A leucine on one helix of the target sits among the loops of an antibody, touched by heavy chain (VH) and light chain (VL) alike. The target is a bacterial protein containing a transcriptional coactivator p15 (PC4) C-terminal domain. Nothing here is measured: structures and binding effects are all computed predictions.

Target sequence: MANNKPTETLRDGSLKATIWKNDGEKGPFFSVSLTRIYTDAAGNYHDSDSFSGSELLRIAHLASRAYDRIADLRQAEANRPA

Starting antibody Fv: VH: QVQLVQSGAEVKKPGSSVKVSCKASGGRFRKLPISWVRQAPGQGLEWMGWISPLLGLTNYAQKFQGRVIITADESSNTAYMELNSLKSEDTAVYYCAKIVFEEDSETDRVNVIGFDIWGQGTMVTVSS VL: DIVLTQTPLSLPVSLGDQASISCRSSQSLVDDDGNIDLHWYLQKPGQSPKLLIYKVSNRFSGVPDRFSGSGSGTDFTLKISRVEAEDLGVYFCSQLDDELGFTFGAGTKLELK

The predicted pose of the binder on its target:
């Protein structure tokens, strides 16, 4: 798996939205990873893509924030000097 | 300011289905998680489920799982709740409601605080 | 399974009285982050419910300061310091549960004697 450096991370407690800028054939595009951080019994942190019912509502809100942020990032890319 | 306007009252026979609409205005529909709550005559409130139009993600109360379908149409800014296999016990006023979040600038947490904006309600009567 | 039990189911008052409404949860409502998602609504006759208090004690926008909420764990109280005619109606407590979603108490009807 090849990763670009994440452009930005949005947080809501243990929930996070990671925004990635990717190189595409038609120019750059943005994608989002939605995850939950948890701590196991040994104290180690992990990422999960499983969410409880109330976490799903918060994920929906976090996704809305990422959507707005990506709109801003796309506009900034469109305005870049050639 | 967000407003929710629902479709009109309906009378249905047992075994049929009903589909109630909830049209949103004054906000960005894609970003509005919409919940459905019903109230039988003289009874309390009963949550049915919610939808995120942005993610197309739904969550249904266990009682209604398998009978309720909640959808959203972004082109018309309208959410829908369809309840199948109607029984007389389904006679109720059905409300759509906007879910409201509190973003706390002093913590890194966002809280779900309930429903701030409700539609006017749609009376659905199920009778022989 | 979380059950919210409201008492009393009917509360007759005179205008100007202090009123107190109880909501008891079958389980602690404190989540892993220490939040308590216990809220209060008022439904006036012929109207949709309206949010009054969120997260136990926070008044929603436009709610008069005669309304106050308190409690912790499993026991919660809504108080009205001086009842006015516009306060009459049915009060519901509600909570958000990870598995069940939103659940509501059966309601407390605040009505004139």
């Amino acid at each position: 798996m090849a990763n670009n450096k994440p452009t930005e991370t949005l947080r809501d407690g243990s929930l996070k939205a990671t925004i990635w800028k990717n190189d595409g054939e038609k120019g750059p595009f943005f994608s989002v990873s939605l995850t939950r951080i948890y701590t196991d019994a040994a104290g180690n942190y992990h990422d999960s893509d499983s969410f409880s019912g109330s976490e799903l509502l918060r994920i929906a809100h976090l996704a809305s924030r990422a959507y707005d942020r990506i709109a801003d990032l796309r506009q900034a890319e469109a305005n870049r000097p050639a | 300011q967000v407003q929710l306007v629902q479709s009109g009252a309906e009378v249905k026979k047992p075994g049929s289905s009903v589909k109630v609409s909830c049209k949103a205005s004054g906000g960005r529909f894609r970003k509005l998680p919409i919940s459905w709550v019903r109230q039988a005559p003289g009874q309390g409130l009963e949550w049915m489920g919610w939808i995120s139009p942005l993610l197309g993600l739904t969550n249904y109360a266990q009682k209604f799982q398998g009978r309720v379908i909640i959808t959203a149409d972004e082109s018309s800014n309208t959410a829908y709740m369809e309840l199948n296999s109607l029984k007389s016990e389904d006679t109720a006023v059905y409300y759509c409601a906007k879910i409201v979040f509190e973003e706390d600038s002093e913590t890194d947490r966002v809280n779900v605080i309930g429903f701030d904006i409700w539609g006017q309600g749609t009376m659905v009567t199920v009778s022989s | 399974d979380i059950v919210l039990t409201q008492t009393p189911l009917s509360l007759p008052v005179s205008l100007g009285d202090q009123a107190s409404i109880s909501c008891r949860s079958s389980q602690s409502l404190v989540d892993d982050d220490g939040n308590i998602d216990l809220h209060w609504y008022l439904q006036k006759p012929g109207q949709s419910p309206k949010l009054l208090i969120y997260k136990v004690s926070n008044r929603f926008s436009g709610v008069p300061d005669r309304f106050s909420g308190s409690g912790s764990g499993t026991d919660f109280t809504l108080k009205i310091s001086r009842v006015e005619a516009e306060d009459l109606g049915v009060y519901f407590c509600s909570q958000l549960d990870d598995e069940l979603g939103f659940t509501f108490g059966a309601g407390t009807k605040l009505e004139l004697k």

Numbering runs sequentially along each chain. Our leucine is target L57, which begins in contact with VH W50, I99, F101 and V112 and with VL F102. Further along the helix, VH L54 and L55 cover the small target residues A60, A63 and S64, while VH K31 pairs with target D68. Each variant is built on the incumbent, the best design so far, and compared with it.

## VH S52N

Is complex formation favoured or disfavoured by VH S52N? Disfavoured, in the prediction.

The serine, in CDR-H2, only grazes target A60, whereas asparagine packs against it. VH R28 also gains a salt bridge to target D68. These additions do not pay, perhaps because a larger polar group fits awkwardly beside an alanine's methyl. Serine stays.

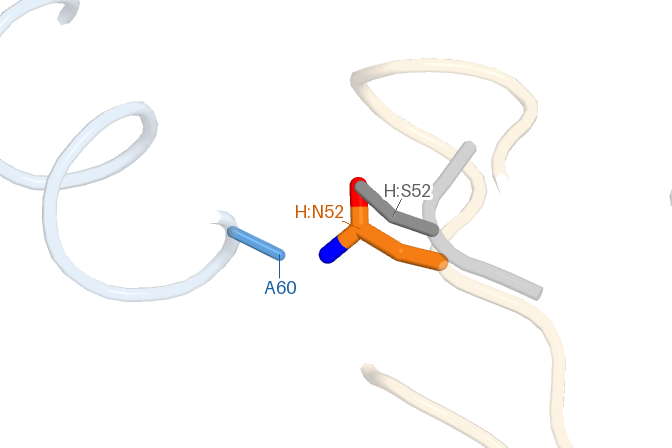
VH S52N beside target A60, with the old side chain gray, the new one orange and the target blue. Throughout, dashed lines are the polar contacts of just the one model drawn; the discussion ignores those that don't recur across predictions.

## VH V110S

Does binding get worse or better with VH V110S? Better, the model predicts.

Valine, in CDR-H3, rests against target D12 and H61 and makes backbone hydrogen bonds to target D12 and R58. Serine keeps those bonds and trades the packing for another hydrogen bond to D12. A polar side chain plausibly suits this charged corner. Although VL D98 loses a backbone bond to target G53, the variant becomes the incumbent.

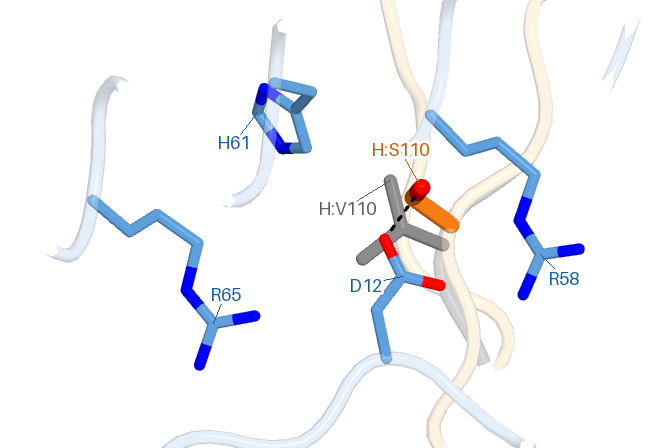
VH V110S with target D12, R58, H61 and R65.

## VH P33I/VL D98W

How would you tag VH P33I/VL D98W: better, worse or tie? Better, as computed.

The CDR-H1 proline has no lasting contact, but isoleucine reaches target L57 and A60. In CDR-L3, tryptophan replaces aspartate's hydrogen bond to target S54 with packing against target S54 and L57. Covering more nonpolar surface probably helps, though we cannot credit either mutation separately. Both are carried forward.

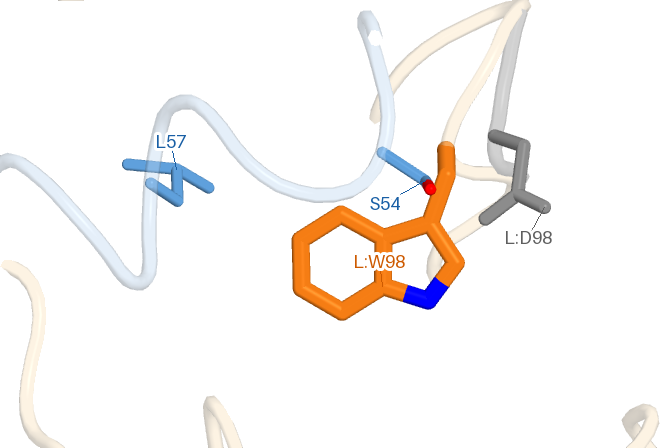
VL D98W with target S54 and L57, the old binder laid onto the new pose.

## VH L55G

Does VH L55G favour or disfavour the complex? It is predicted to disfavour it strongly.

This CDR-H2 leucine lies across target I59, A60 and A63, and glycine keeps hold of none of them. Removing the side chain presumably uncovers a hydrophobic patch and may also loosen the loop. We keep leucine.

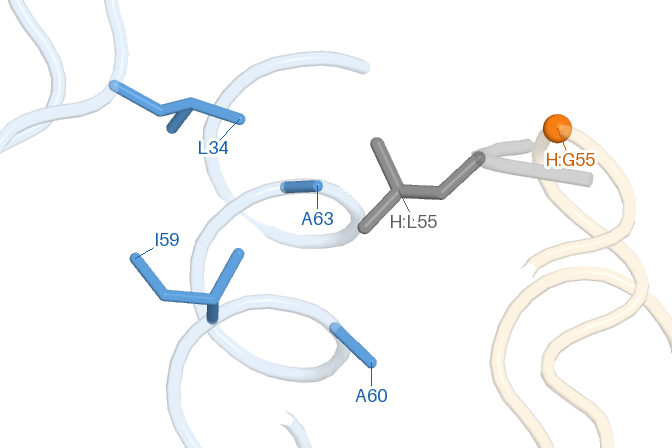
VH L55G with target L34, I59, A60 and A63.

## VH E103D

Can you tell me whether binding gets worse or better with VH E103D? Most likely neither, by the calculation.

Glutamate in CDR-H3 hydrogen-bonds to target H61, and so does aspartate. The carboxylate seems able to reach its partner on a chain one carbon shorter. The incumbent stands.

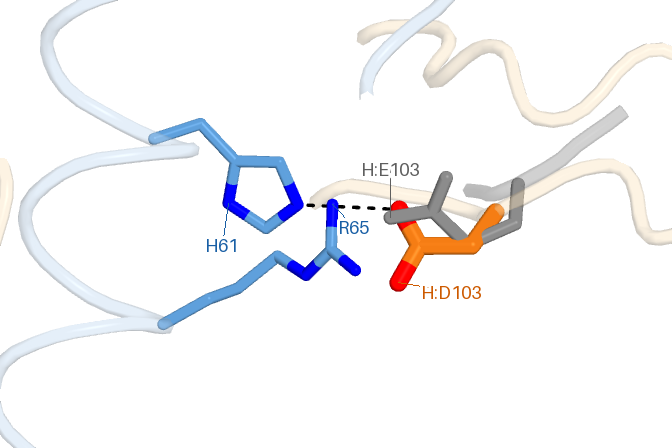
VH E103D with target H61 and R65.

## VH W50Y/L54T

Better, worse or tie for VH W50Y/L54T? Far worse, in the model.

Both positions lie in CDR-H2. Tryptophan spans target L56 and L57, while tyrosine reaches only the latter. Leucine touches target A63 and Y67, while threonine keeps A63, loses Y67 and hydrogen-bonds to target S64. The new bond apparently cannot repay the lost hydrophobic cover, but the share of each mutation is unknown. Neither is kept.

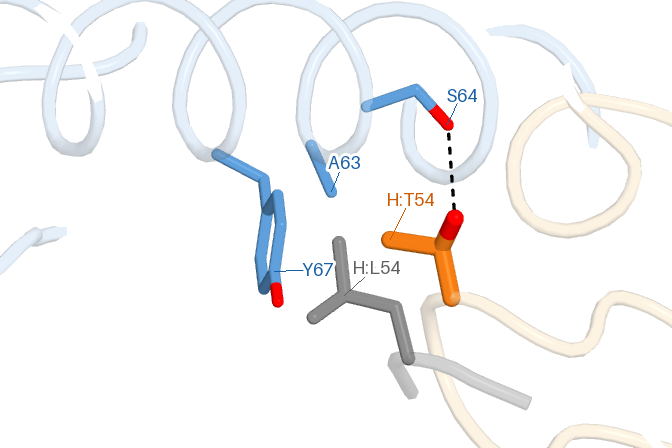
VH L54T with target A63, S64 and Y67.

## VH R28L/S52A

Is complex formation favoured or disfavoured by VH R28L/S52A? Disfavoured, the computation says.

In the incumbent, the CDR-H1 arginine leans on target Y67 and forms a salt bridge with target D68. Leucine preserves only the packing. Alanine at VH 52 brushes target A60 as lightly as serine does. The missing charge pair is a plausible cause, though the serine hydroxyl could matter too. We discard the pair.

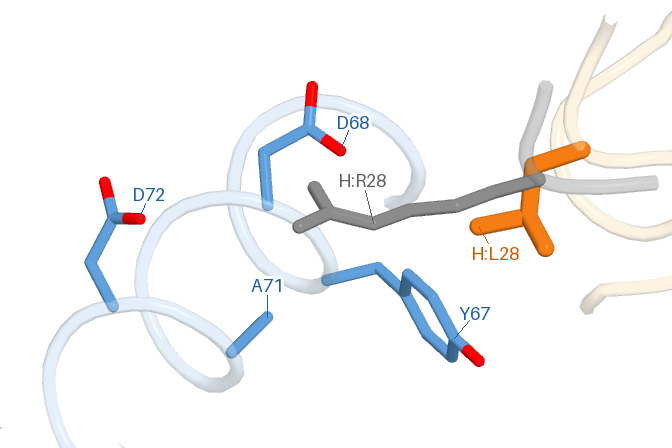
VH R28L with target Y67, D68, A71 and D72.

## VH F101V

Should we expect worse or better binding from VH F101V? Much worse, according to the prediction.

The CDR-H3 phenylalanine bridges target L57 and H61, a helical turn apart. Valine holds only H61. It is still hydrophobic, so the likely lesson is that this position needs the reach or flat face of the ring. Phenylalanine remains.

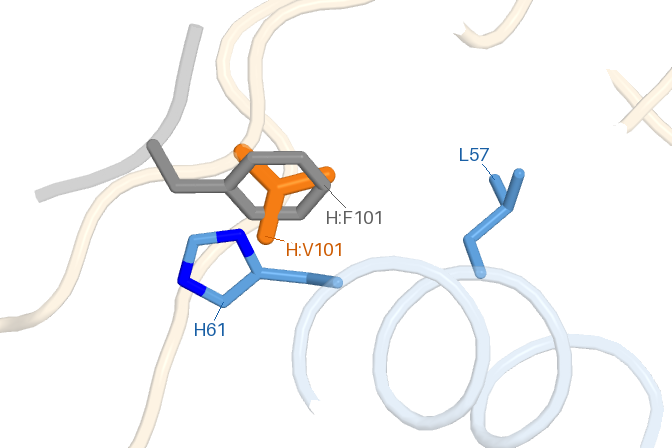
VH F101V with target L57 and H61.

## VH L55R

Which tag fits VH L55R: better, worse or tie? Worse, by a wide predicted margin.

Leucine covers target I59, A60 and A63. With arginine, the model cannot place the binder reliably, so there are no new contacts to interpret. Burying a charge against that nonpolar patch should be costly, but this is only inference. The incumbent is unchanged.

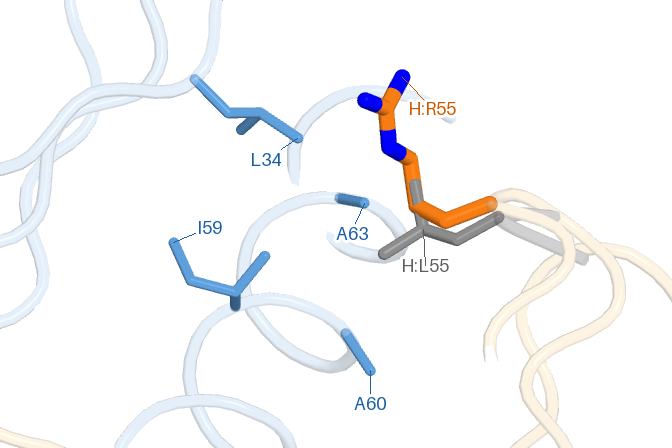
VH L55R with target L34, I59, A60 and A63.

## VH R28I/L55M

Is the complex favoured or disfavoured by VH R28I/L55M? Disfavoured, as modelled.

Isoleucine retains arginine's contact with target Y67 but cannot pair with target D68. Methionine still covers target A60 and A63, exchanging target I59 for L34. Once more a setback accompanies the loss of the salt bridge, although the more flexible methionine may contribute. Neither mutation goes forward.

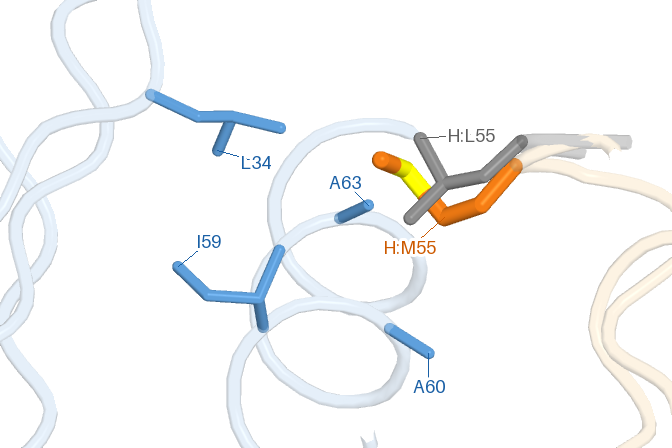
VH L55M with target L34, I59, A60 and A63.

## VH I33Q

Does VH I33Q make binding worse or better? Most likely neither: the predictions are about level.

Isoleucine touches target L57 and A60. Glutamine keeps A60, lets go of the leucine and hydrogen-bonds to target S64. The polar gain may offset the nonpolar loss, suggesting a position within reach of both kinds of surface. Isoleucine stays.

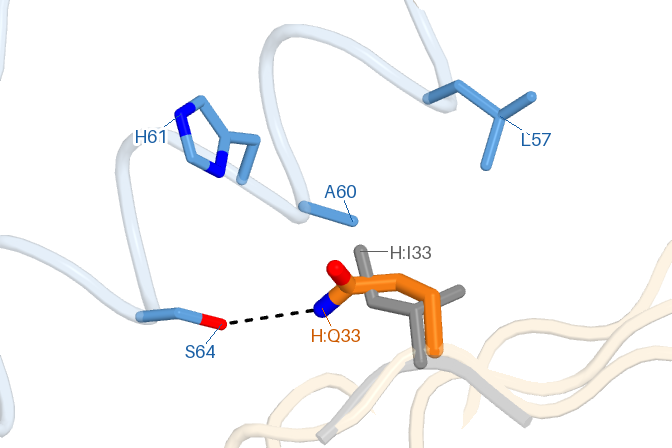
VH I33Q with target L57, A60, H61 and S64.

## VH S52E

Would you call VH S52E better, worse or a tie? Far worse, by computation.

Glutamate presses on target A60, which serine hardly meets. Meanwhile VH I33 loses that alanine, and VH R28 comes off target Y67. Taken with the asparagine variant, this suggests a cramped spot where bulk is unwelcome and a buried charge more so. We retain serine.

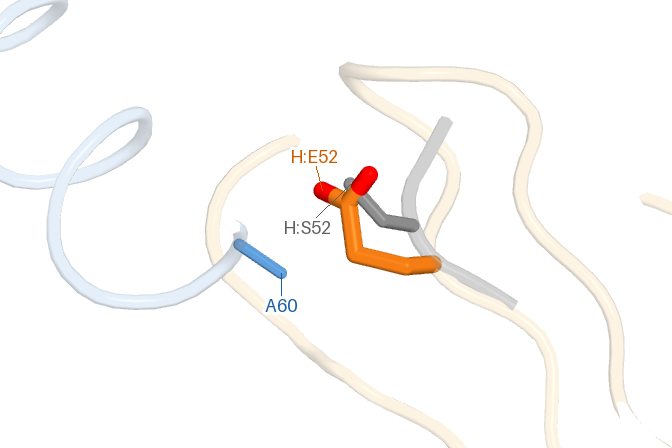
VH S52E with target A60.

## VL L96F

Is complex formation favoured or disfavoured by VL L96F? Favoured, the model says.

In the incumbent, this CDR-L3 leucine makes no persistent contact. Phenylalanine reaches target L57, and the ring probably helps enclose it. Other contacts shift as well: VH W50 gains target A60 and VH E103 settles against target R65, while VH V112 leaves target L57. The benefit may therefore be partly indirect. This variant is the new incumbent.

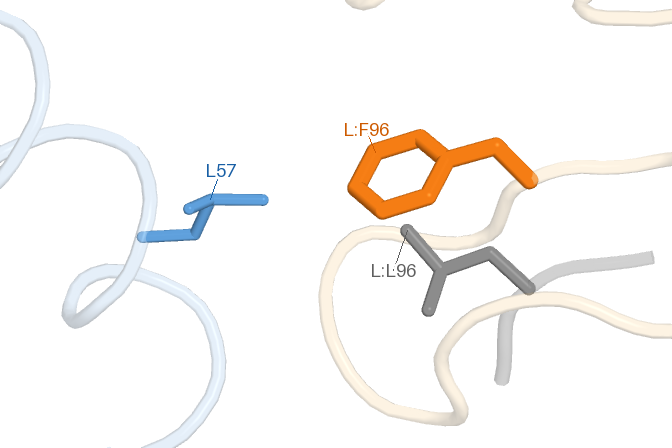
VL L96F with target L57.

## VH S110T

Can you say whether binding gets worse or better with VH S110T? Neither, as far as the prediction can tell.

Threonine preserves the backbone bonds to target D12 and R58, loses serine's additional bond to D12 and touches target H61. That additional bond thus looks dispensable, and serine's earlier edge over valine may reflect polarity more generally. Serine is retained.

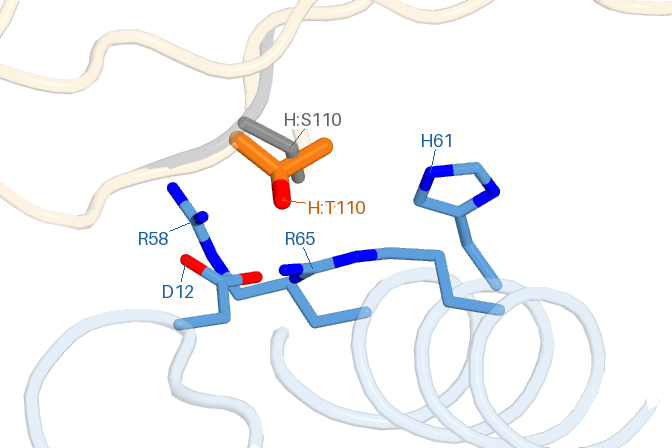
VH S110T with target D12, R58, H61 and R65.

## VL F96I

Better, worse or tie for VL F96I? Worse, in the calculation.

Phenylalanine's contact with target L57 disappears, and isoleucine finds no stable replacement. VH V112 returns to that leucine without rescuing the variant. Both aliphatic residues tried here trail phenylalanine, which supports the idea that the ring's reach matters. The ring stays.

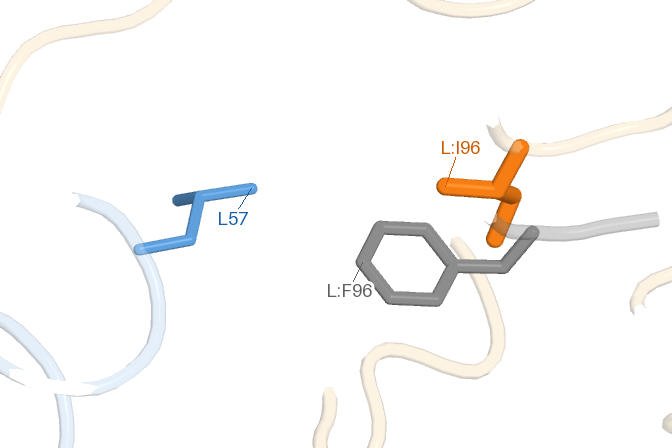
VL F96I with target L57.

## VH S110D

Does VH S110D favour or disfavour the complex? Neither; predicted formation is about the same.

Aspartate keeps the backbone bonds to target D12 and R58, but puts a like charge near D12 in place of serine's extra bond. It also packs against target H61 and hydrogen-bonds to it, while VH E103 loses its own bond there. Gains and costs seem to cancel, and the incumbent holds.

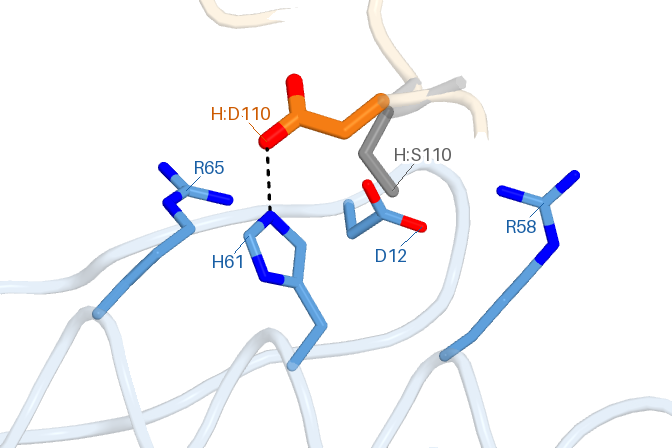
VH S110D with target D12, R58, H61 and R65.

## VH K31R/I99L

How would you tag VH K31R/I99L: better, worse or tie? A predicted tie.

In CDR-H1, arginine reproduces lysine's backbone bond to target S64, its packing along target S64, Y67 and D68, and its salt bridge to D68. In CDR-H3, leucine meets target L57 as isoleucine does. Similar chemistry appears to do the same jobs, and neither mutation is adopted.

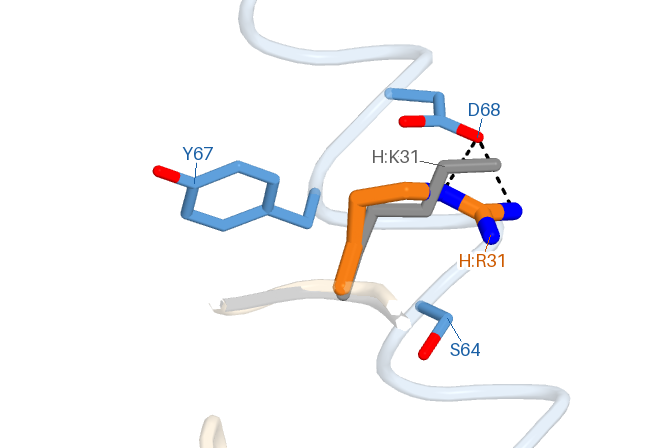
VH K31R with target S64, Y67 and D68.

## What the target wants

Where does that leave us? The best design carries VH P33I/V110S and VL L96F/D98W. It is predicted to bind far better than the starting antibody, with a confidently modelled interface.

Final antibody Fv: VH: QVQLVQSGAEVKKPGSSVKVSCKASGGRFRKLIISWVRQAPGQGLEWMGWISPLLGLTNYAQKFQGRVIITADESSNTAYMELNSLKSEDTAVYYCAKIVFEEDSETDRSNVIGFDIWGQGTMVTVSS VL: DIVLTQTPLSLPVSLGDQASISCRSSQSLVDDDGNIDLHWYLQKPGQSPKLLIYKVSNRFSGVPDRFSGSGSGTDFTLKISRVEAEDLGVYFCSQFDWELGFTFGAGTKLELK

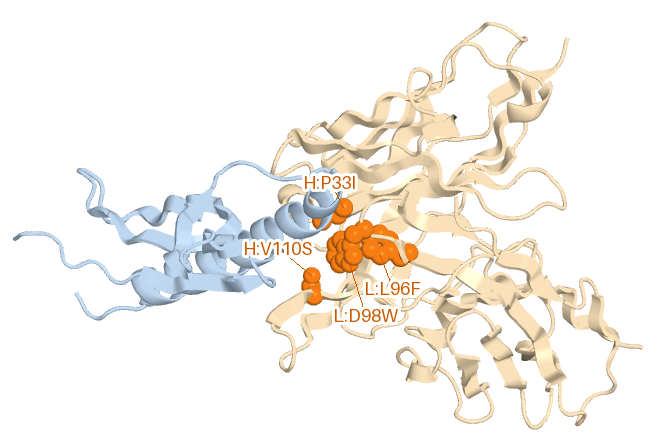
The whole final complex, with the target pale blue, the binder pale orange and the side chains that differ from the start as orange spheres.

The predictions chiefly favour broad hydrophobic cover of the target helix. Around target L57, they prefer phenylalanine to the smaller aliphatic residues tried at VH 101 and VL 96. VH I33, VH W50 and VL W98 join that cluster, though their support comes from paired mutations, and glutamine serves about as well at VH 33. Over target A60 and A63 they favour leucine at VH 55, with a small serine nearby at VH 52 and probably leucine at VH 54.

At the edges, the predictions lean toward polar chemistry. Target D68 pairs with lysine or arginine at VH 31, and arginine at VH 28 seems worth keeping, although it is never changed alone. Near target D12, serine, threonine and aspartate fare alike at VH 110, and either acid serves at VH 103 beside target H61.

What should a designer avoid? The largest predicted losses come from stripping or shrinking the hydrophobic side chains that cover the helix, and from placing a charge at VH 52 or VH 55, against the nonpolar surface around target A60.